Mutating an antibody Fv against ribosomal protein bS20

Target, small ribosomal subunit protein bS20 from Chlamydiia: MATKKDGKKAKRPTADKRMIQNEKRRVQNKNFRSKVKTAIKAFDKAAKETNTESVQSTLSAAHALLDKAAKRGIFKLNKTRRTKSRLALRAAAIKA

Starting antibody Fv: VH: DVQLQESGPGLVKPSQSLSLTCTVTGYSITSGYDWNWIRQFPGNELEWMGYISSSGSTSYNPSLKSRISITRDTSKNQFFLQLNPVTTEDTATYYCARLMTPTSEDAYWGQGTLVTVSA VL: DIKMTQSPSLMSASPGEKVTMTCSASSSDGFIYWYQQKPRSSPKPWIYLADSLASGVPARFSGSGSGTSYSLTISSMEAEDAATYYCQQDEDEAITFGAGTKLEIK

A model of the two together, with the target as the first chain:
Amino acid sequence: MATKKDGKKAKRPTADKRMIQNEKRRVQNKNFRSKVKTAIKAFDKAAKETNTESVQSTLSAAHALLDKAAKRGIFKLNKTRRTKSRLALRAAAIKA
Amino acid sequence: DVQLQESGPGLVKPSQSLSLTCTVTGYSITSGYDWNWIRQFPGNELEWMGYISSSGSTSYNPSLKSRISITRDTSKNQFFLQLNPVTTEDTATYYCARLMTPTSEDAYWGQGTLVTVSA
Amino acid sequence: DIKMTQSPSLMSASPGEKVTMTCSASSSDGFIYWYQQKPRSSPKPWIYLADSLASGVPARFSGSGSGTSYSLTISSMEAEDAATYYCQQDEDEAITFGAGTKLEIK
């Protein structure tokens, strides 16, 4: 009873591995987009309530998620820069 | 209580320049956001024309880039559209607007001003 | 170069019917927004970030979608919902509107 081990020359496992990795990345990207939306909504709520401490914490969380999304290729760099800048400007207006 | 209001001539001759003013109240155009010009054709199709940002940078619809200029006067809290030259195909209702962004569900559009391009 | 395709361009629905209209984008990177426009009025914010209702929008409306495919749904049509709905994407260099879906009441 001899079986091929160690993954040598096993073309089907390589193709299956790529399909699994592609689906995992797709789900991860969708989850990150959802996290970005949630973080922006949390910032919006904090800003409407003029809660300065919550504004700063939600701003930092949104910026971190946006930077991660850009690093992972989920968002383009210009989109990330524009969104972060708009959040920062809104936060600054509340502090004043 | 942000309000935008368009003003300018309603009739322009072909080959001439279309000039419109947007007057903004309730928010400084230098404090944030992009300040847009959008037009709506007689068939109700909307076309984004361009914006001027709070920093004064502009972005234009590529289809209009050779004919459009957006400028501002920050002391009057106004921004302007110039489209030159125009043809009868530029007949539309012109809006100025602050659009929804990822950071705001709010949007503000002016009432719109009809510009007819006719000989 | 972003292209937005809305479908259908015109539709009718009776009161109580479920309504779904779609918006397809050529790029998956942008944020999607919806506006409602009634005759002789400026467009109004309706749905932002694809699925979040703007202030004052009735709960019978919902938005969904991801990637390049998005939809606006009315769970039960009412006469006041007759309007034209535009999707909009902001991405990279420009802002793009769809051609609109005109929704009429039967």

The site is mostly helical and strongly basic, with Arg33, Lys37, Lys41, Lys48, Lys76, Lys79, Arg82, Arg86 and Arg90. Among them lie acidic Asp44, polar Thr83 and hydrophobic Ile40, Phe75, Leu87 and Leu89.

H: and L: mark the antibody's heavy and light chains, each numbered sequentially rather than by an antibody scheme; unprefixed residues are the target's. Each design is built on and compared with the baseline, the best design so far. All structures and binding effects here come from computation, not measurement.

1. Problem: Is predicted binding gained or reduced with L:serine 52 to asparagine and L:aspartate 90 to isoleucine? Solution: Reduced, so the baseline stays. L:Ser52 in CDR-L2 hydrogen-bonds to Lys41, and L:Asp90 in CDR-L3 grazes Arg82 and Arg86. The mutant cannot be placed reliably, so contacts cannot explain the decline or assign it to either mutation.

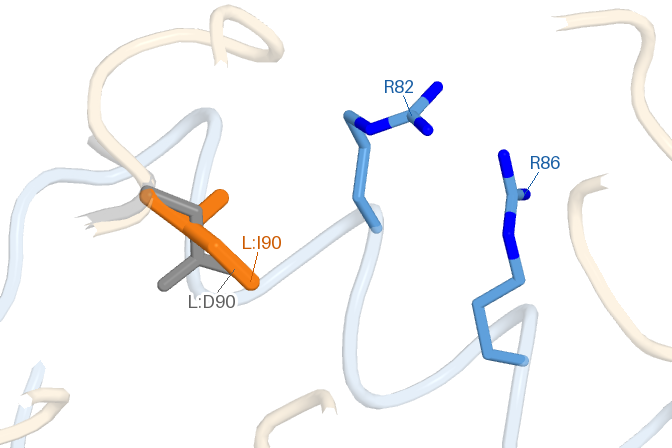
L:aspartate 90 to isoleucine beside Arg82 and Arg86, with the old side chain gray, the new one orange and target residues blue. Throughout, dashed lines are the polar contacts of just the one model drawn; the description keeps to bonds found in a majority of the models.

2. Problem: Do H:aspartate 34 to glutamate and H:proline 102 to glutamine do anything to predicted binding? Solution: Yes, they strengthen it greatly, and both enter the baseline. H:Glu34 in CDR-H1 keeps the salt bridges to Arg82 and Arg86. In CDR-H3, proline only brushes Ile40, Thr83 and Arg86, whereas H:Gln102 packs against Ile40 and Thr83. Its longer reach may help, though this pair cannot show that alone.

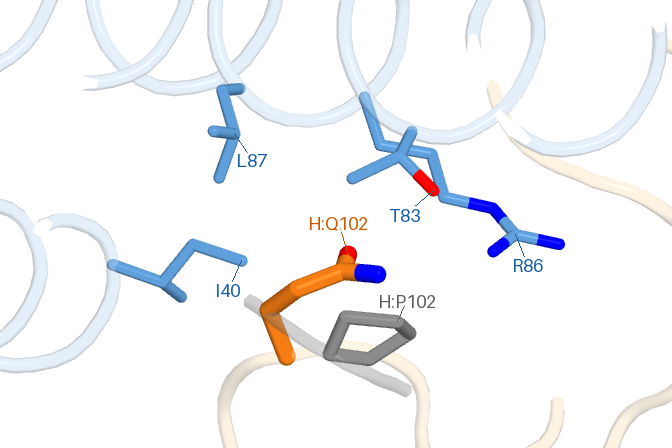
H:proline 102 to glutamine, with Ile40, Thr83, Arg86 and Leu87.

3. Problem: Is the interaction likely to be reinforced by H:threonine 103 to serine and L:serine 28 to valine? Solution: No, it is predicted to stay about level, and neither is kept. Serine gives up H:Thr103's packing on Asp44 and hydrogen bond to Arg90, while position L:28 in CDR-L1 remains marginal near Arg33. New salt bridges, L:Asp29 to Arg33 and L:Asp92 to Lys76, may compensate.

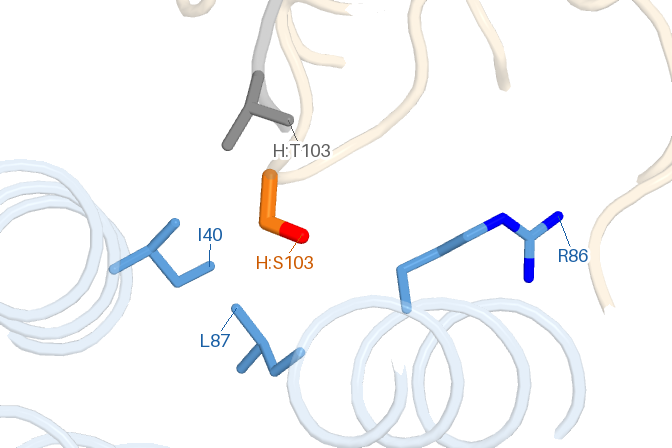
H:threonine 103 to serine near Ile40, Arg86 and Leu87, with the old binder overlaid on the new pose.

4. Problem: Is binding lost with L:glutamate 91 to aspartate? Solution: Yes, predicted binding declines, so glutamate stays. L:Glu91 in CDR-L3 makes a backbone hydrogen bond to Arg82; aspartate loses it and merely skims Lys79. H:Thr103 also lets go of Asp44 and Arg90. With charge conserved, the shorter side chain presumably changes how the loop sits.

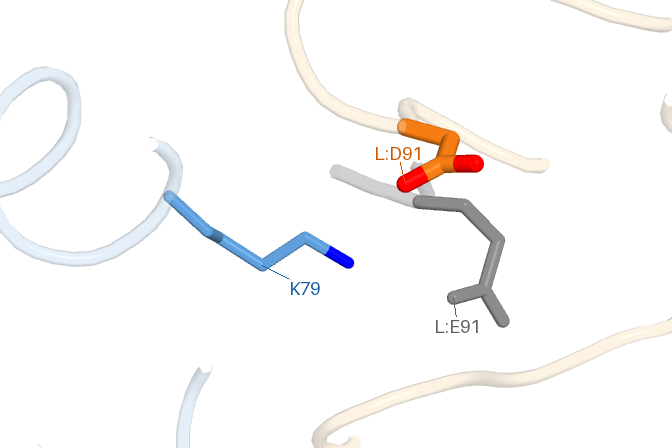
L:glutamate 91 to aspartate, with Lys79.

5. Problem: Is predicted binding gained or reduced with H:glutamine 102 to phenylalanine? Solution: Neither; it is about unchanged, and glutamine stays. The ring keeps the Ile40 contact and trades Thr83 for Arg86 and Leu87. This partly hydrophobic patch seems to accept either a polar or an aromatic side chain that reaches it.

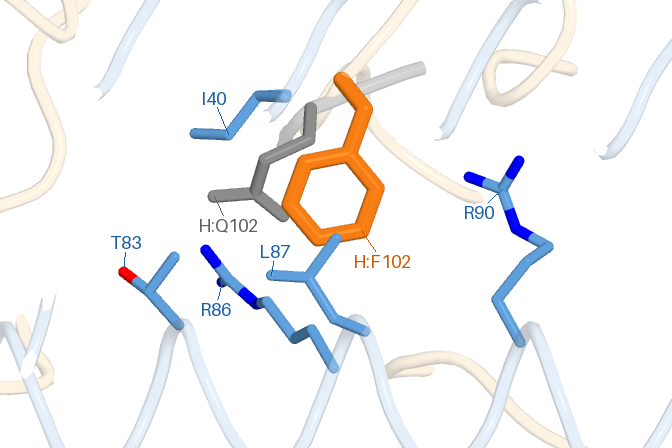
H:glutamine 102 to phenylalanine, with Ile40, Thr83, Arg86, Leu87 and Arg90.

6. Problem: Do H:threonine 101 to aspartate and L:aspartate 92 to glutamate affect predicted binding at all? Solution: Yes, they strengthen it, and both are carried forward. H:Asp101 in CDR-H3 retains threonine's packing on Arg86 and adds a salt bridge. L:Glu92 abandons aspartate's contacts with Lys76, Asn78 and Lys79, only grazing Arg82. The pose shifts, bringing H:Tyr33 onto Arg90. The new charge pair is a plausible but unisolated cause.

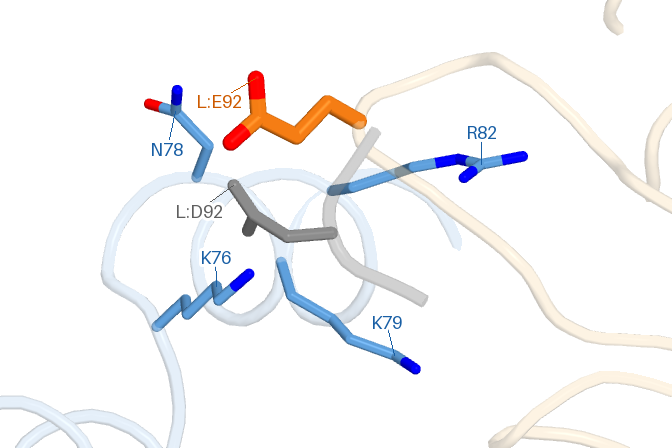
L:aspartate 92 to glutamate, with Lys76, Asn78, Lys79 and Arg82.

7. Problem: Is the interaction likely to be reinforced by L:aspartate 29 to valine? Solution: Yes, it is predicted to be reinforced, and valine joins the baseline. L:Asp29 in CDR-L1 lies against Lys76 and forms a salt bridge with Lys79, yet valine makes no lasting contact. The benefit is probably indirect: L:Ser28 and L:Glu91 now engage Lys76, and the L:Asp90 backbone bonds to Arg82.

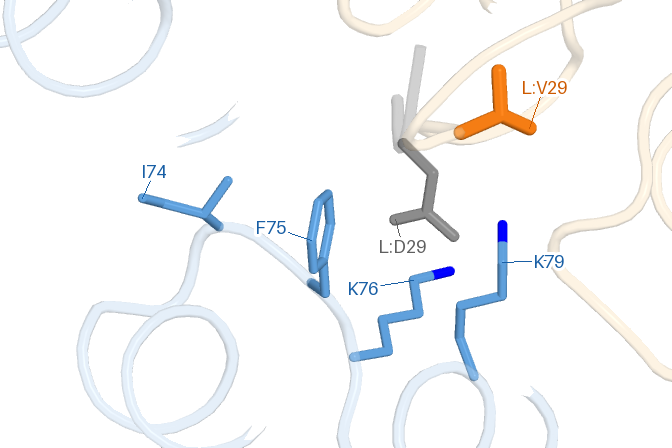
L:aspartate 29 to valine, with Ile74, Phe75, Lys76 and Lys79.

8. Problem: Is binding lost with L:phenylalanine 31 to valine and L:aspartate 90 to tryptophan? Solution: Yes, predicted binding falls sharply, and both are dropped. L:Phe31 in CDR-L1 rests on Arg33 and Phe75, contacts that the smaller valine loses. L:Trp90 keeps the backbone bond to Arg82 but replaces the Arg86 salt bridge with packing. Either loss could matter.

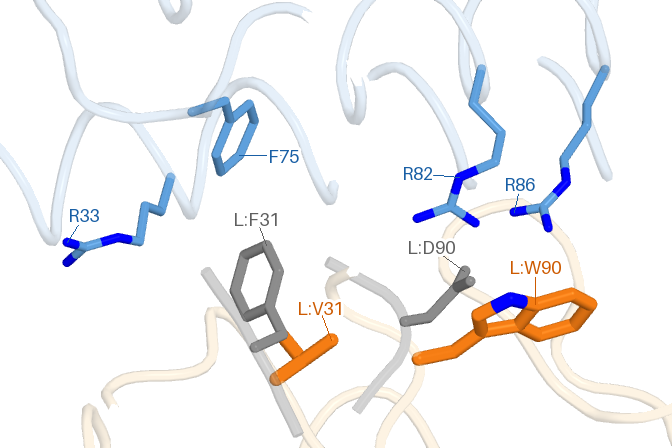
L:phenylalanine 31 to valine and L:aspartate 90 to tryptophan, with Arg33, Phe75, Arg82 and Arg86.

9. Problem: Is predicted binding gained or reduced with L:glutamate 92 to glutamine? Solution: Neither to any real degree, so the baseline holds. Both side chains only brush Arg82, suggesting that charge matters little at this fringe position.

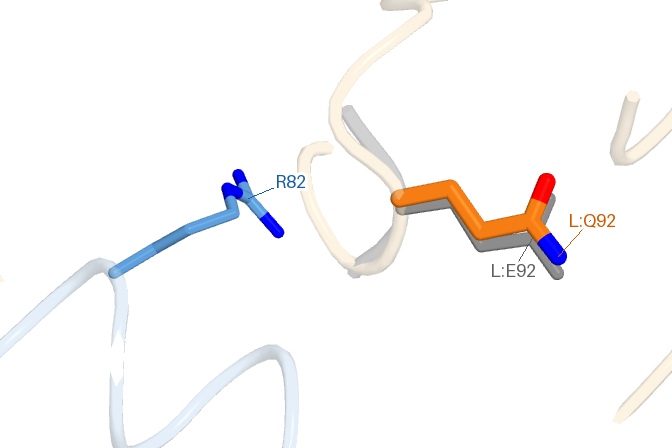
L:glutamate 92 to glutamine, with Arg82.

10. Problem: Do H:threonine 103 to methionine and L:glutamate 92 to tryptophan do anything to predicted binding? Solution: Yes, they weaken it severely and are discarded. In the baseline, H:Thr103 nestles against Thr83, Arg86 and Leu87 with a backbone bond to Arg90, while L:Glu92 is peripheral. Added bulk may crowd the interface, but no trustworthy pose emerges to show where.

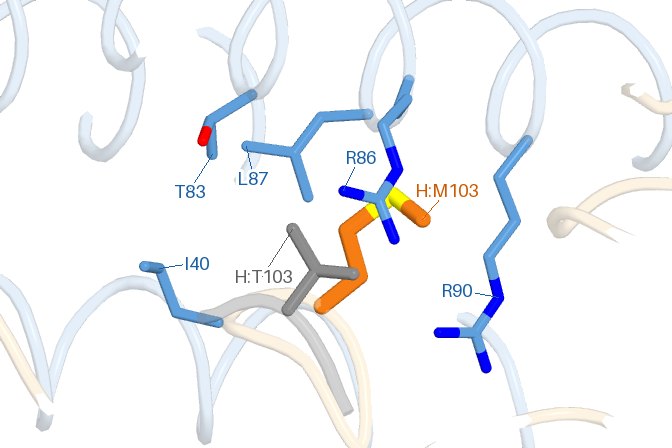
H:threonine 103 to methionine, with Ile40, Thr83, Arg86, Leu87 and Arg90.

11. Problem: Is the interaction likely to be reinforced by L:aspartate 90 to valine? Solution: No, it is predicted to be badly undermined, so aspartate stays. Valine packs on Arg86 and bonds to it through the backbone, but forfeits the salt bridge and the Arg82 hydrogen bond. Together with designs 1 and 8, this lone mutation suggests that hydrophobic side chains suit this spot beside the arginines poorly.

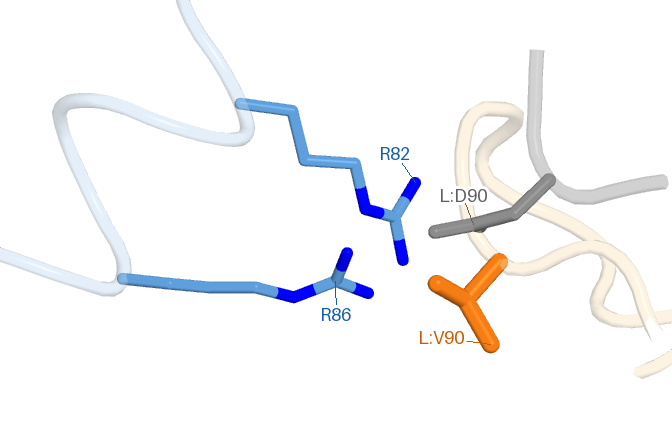
L:aspartate 90 to valine, with Arg82 and Arg86.

12. Problem: Is binding lost with L:aspartate 51 to asparagine? Solution: No, predicted binding is roughly preserved, and the baseline stands. The CDR-L2 salt bridge to Lys37 fades to a glancing contact, while L:Asp90 gains one with Arg82. The Lys37 pairing appears dispensable, or is offset.

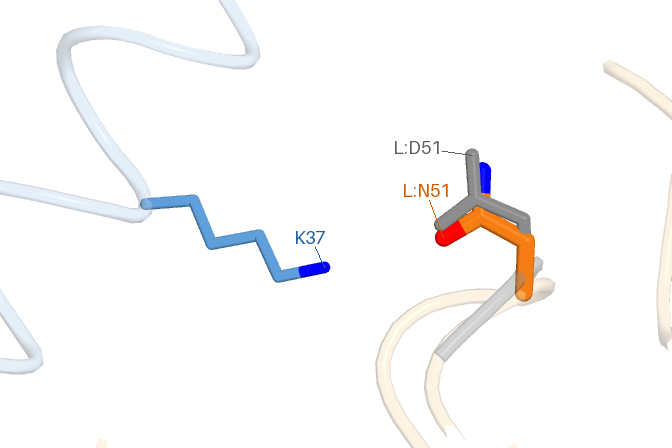
L:aspartate 51 to asparagine, with Lys37.

13. Problem: Is predicted binding gained or reduced with H:glutamine 102 to proline? Solution: Greatly reduced, so glutamine remains. It packs against Ile40, Lys79 and Thr83 and hydrogen-bonds to Thr83; proline retains only Lys79, and neighbouring H:Thr103 loses its Arg90 bond. Since phenylalanine is tolerated, proline's short reach or rigid backbone is the likely cost. This reversal supports a role for glutamine in design 2.

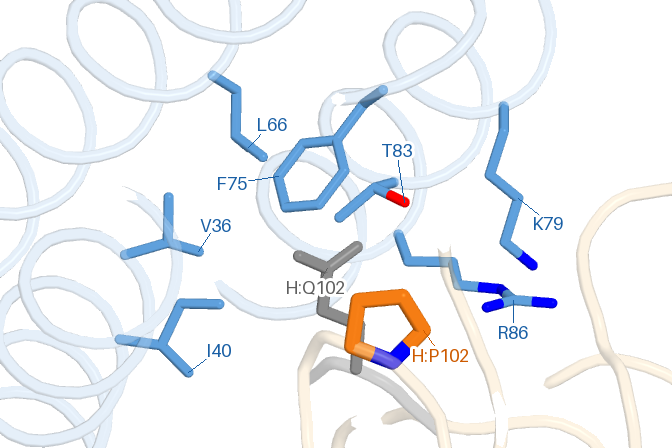
H:glutamine 102 to proline, with Val36, Ile40, Leu66, Phe75, Lys79, Thr83 and Arg86.

14. Problem: Do H:aspartate 101 to leucine and H:aspartate 106 to glycine affect predicted binding at all? Solution: Yes, they weaken it greatly, and neither is kept. Leucine still touches Arg86 but cannot pair with its charge, and glycine removes the CDR-H3 salt bridge to Lys48. The pose moves and H:Tyr33 leaves Arg90. The two effects cannot be separated here.

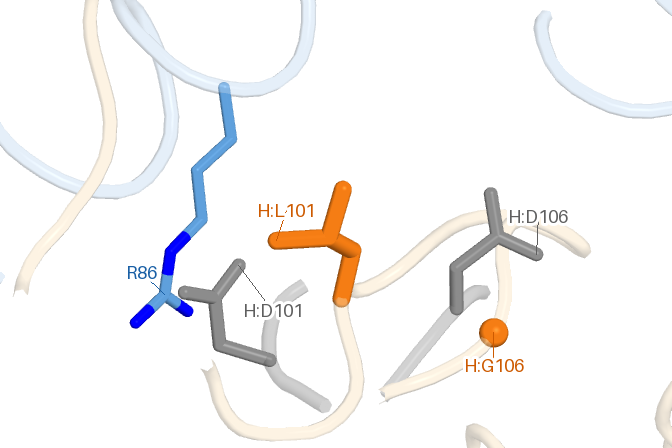
H:aspartate 101 to leucine and H:aspartate 106 to glycine, with Arg86 drawn and the old binder overlaid on the new pose.

15. Problem: Is the interaction likely to be reinforced by H:serine 54 to threonine and L:phenylalanine 31 to isoleucine? Solution: No, the prediction leaves it much as is, along with the baseline. In CDR-H2, H:Thr54 packs on Leu89, which serine only grazes. L:Ile31 trades the ring's packing on Arg33 and Phe75 for faint contacts. The L:Asp90–Arg86 and L:Glu91–Lys79 salt bridges also lapse, so neither seems decisive by itself.

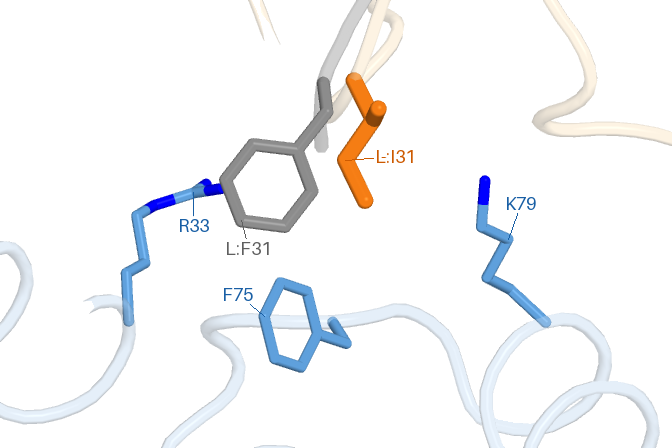
L:phenylalanine 31 to isoleucine, with Arg33, Phe75 and Lys79.

16. Problem: Is binding lost with H:glutamate 105 to tyrosine and L:glycine 30 to threonine? Solution: No, predicted binding holds about steady, and neither is adopted. Tyrosine removes a CDR-H3 negative charge close to Asp44, lies against Lys41 and hydrogen-bonds to its backbone. L:Thr30 packs on Phe75 and Lys79, where glycine only skims Arg33. These contacts look favorable and do not explain the flat result.

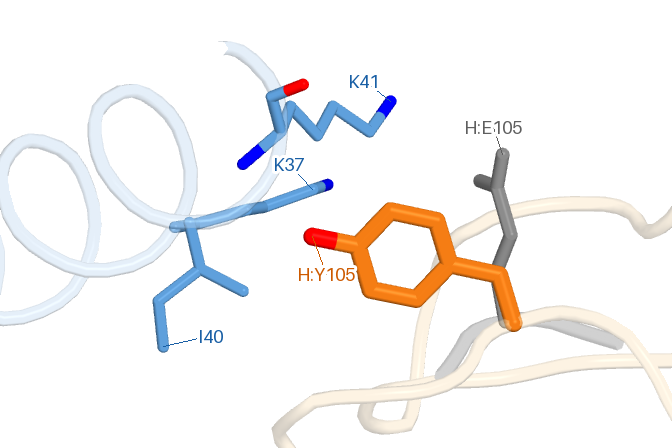
H:glutamate 105 to tyrosine, with Lys37, Ile40 and Lys41.

17. Problem: Is predicted binding gained or reduced with H:glutamate 34 to tryptophan and L:phenylalanine 31 to leucine? Solution: Neither; it changes little, and the baseline stays. Tryptophan loses the Arg86 salt bridge but spreads across Arg86, Leu89 and Arg90. Leucine keeps Phe75 and exchanges Arg33 for Lys37. Broader packing may make up for the missing charge.

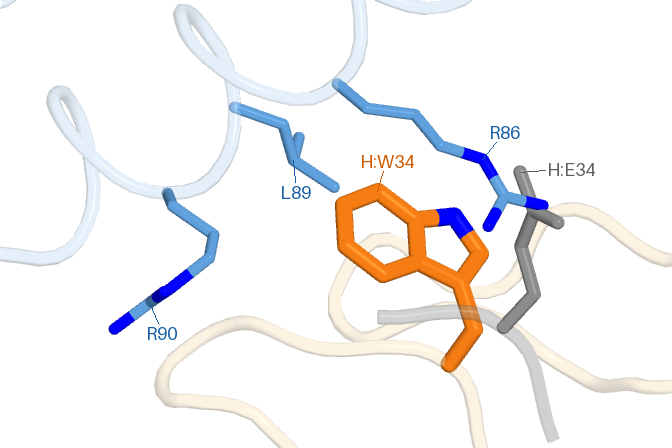
H:glutamate 34 to tryptophan, with Arg86, Leu89 and Arg90.

18. Problem: Does H:aspartate 101 to tyrosine do anything to predicted binding? Solution: Yes, it weakens it sharply, so aspartate is retained. The ring packs against Arg82, Thr83 and Arg86, but the salt bridge disappears, the pose shifts and H:Tyr33 again leaves Arg90. Alongside designs 6 and 14, this suggests that a compact acid here helps position the antibody.

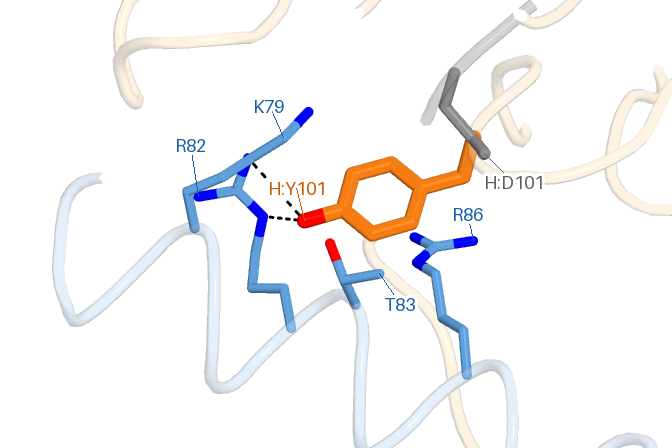
H:aspartate 101 to tyrosine, with Lys79, Arg82, Thr83 and Arg86.

The best overall is design 7, which carries H:Glu34, H:Asp101, H:Gln102, L:Val29 and L:Glu92. It has a confidently modelled interface and is predicted to bind far better than the starting antibody.

Its sequence: VH: DVQLQESGPGLVKPSQSLSLTCTVTGYSITSGYEWNWIRQFPGNELEWMGYISSSGSTSYNPSLKSRISITRDTSKNQFFLQLNPVTTEDTATYYCARLMDQTSEDAYWGQGTLVTVSA VL: DIKMTQSPSLMSASPGEKVTMTCSASSSVGFIYWYQQKPRSSPKPWIYLADSLASGVPARFSGSGSGTSYSLTISSMEAEDAATYYCQQDEEEAITFGAGTKLEIK

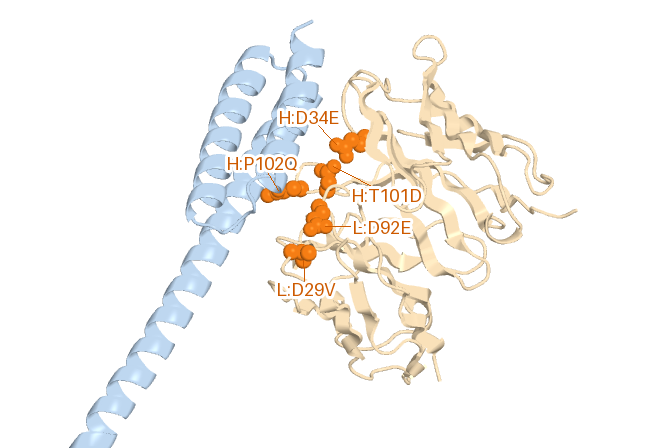
The whole final complex, with the target pale blue, the binder pale orange and side chains that differ from the start as orange spheres.

Against this target, the predictions favor compact acids facing Arg86, at H:101 and L:90. They favor a side chain at H:102 that reaches Ile40, either glutamine or phenylalanine, and glutamate over aspartate at L:91, near Lys79 and Arg82. Around this core, H:Tyr33 rests on Arg90, a small threonine or serine suits H:103, and L:31 accepts phenylalanine, leucine or isoleucine near Phe75, though these alternatives appear only in paired mutations.

Negative charge is not favored everywhere: it seems optional at H:34, L:51 and L:92, and valine outperforms aspartate at L:29. The predictions argue against proline at H:102 and against hydrophobic or aromatic replacements at H:101 and L:90, and, less certainly, against enlarging H:103 and L:92 together.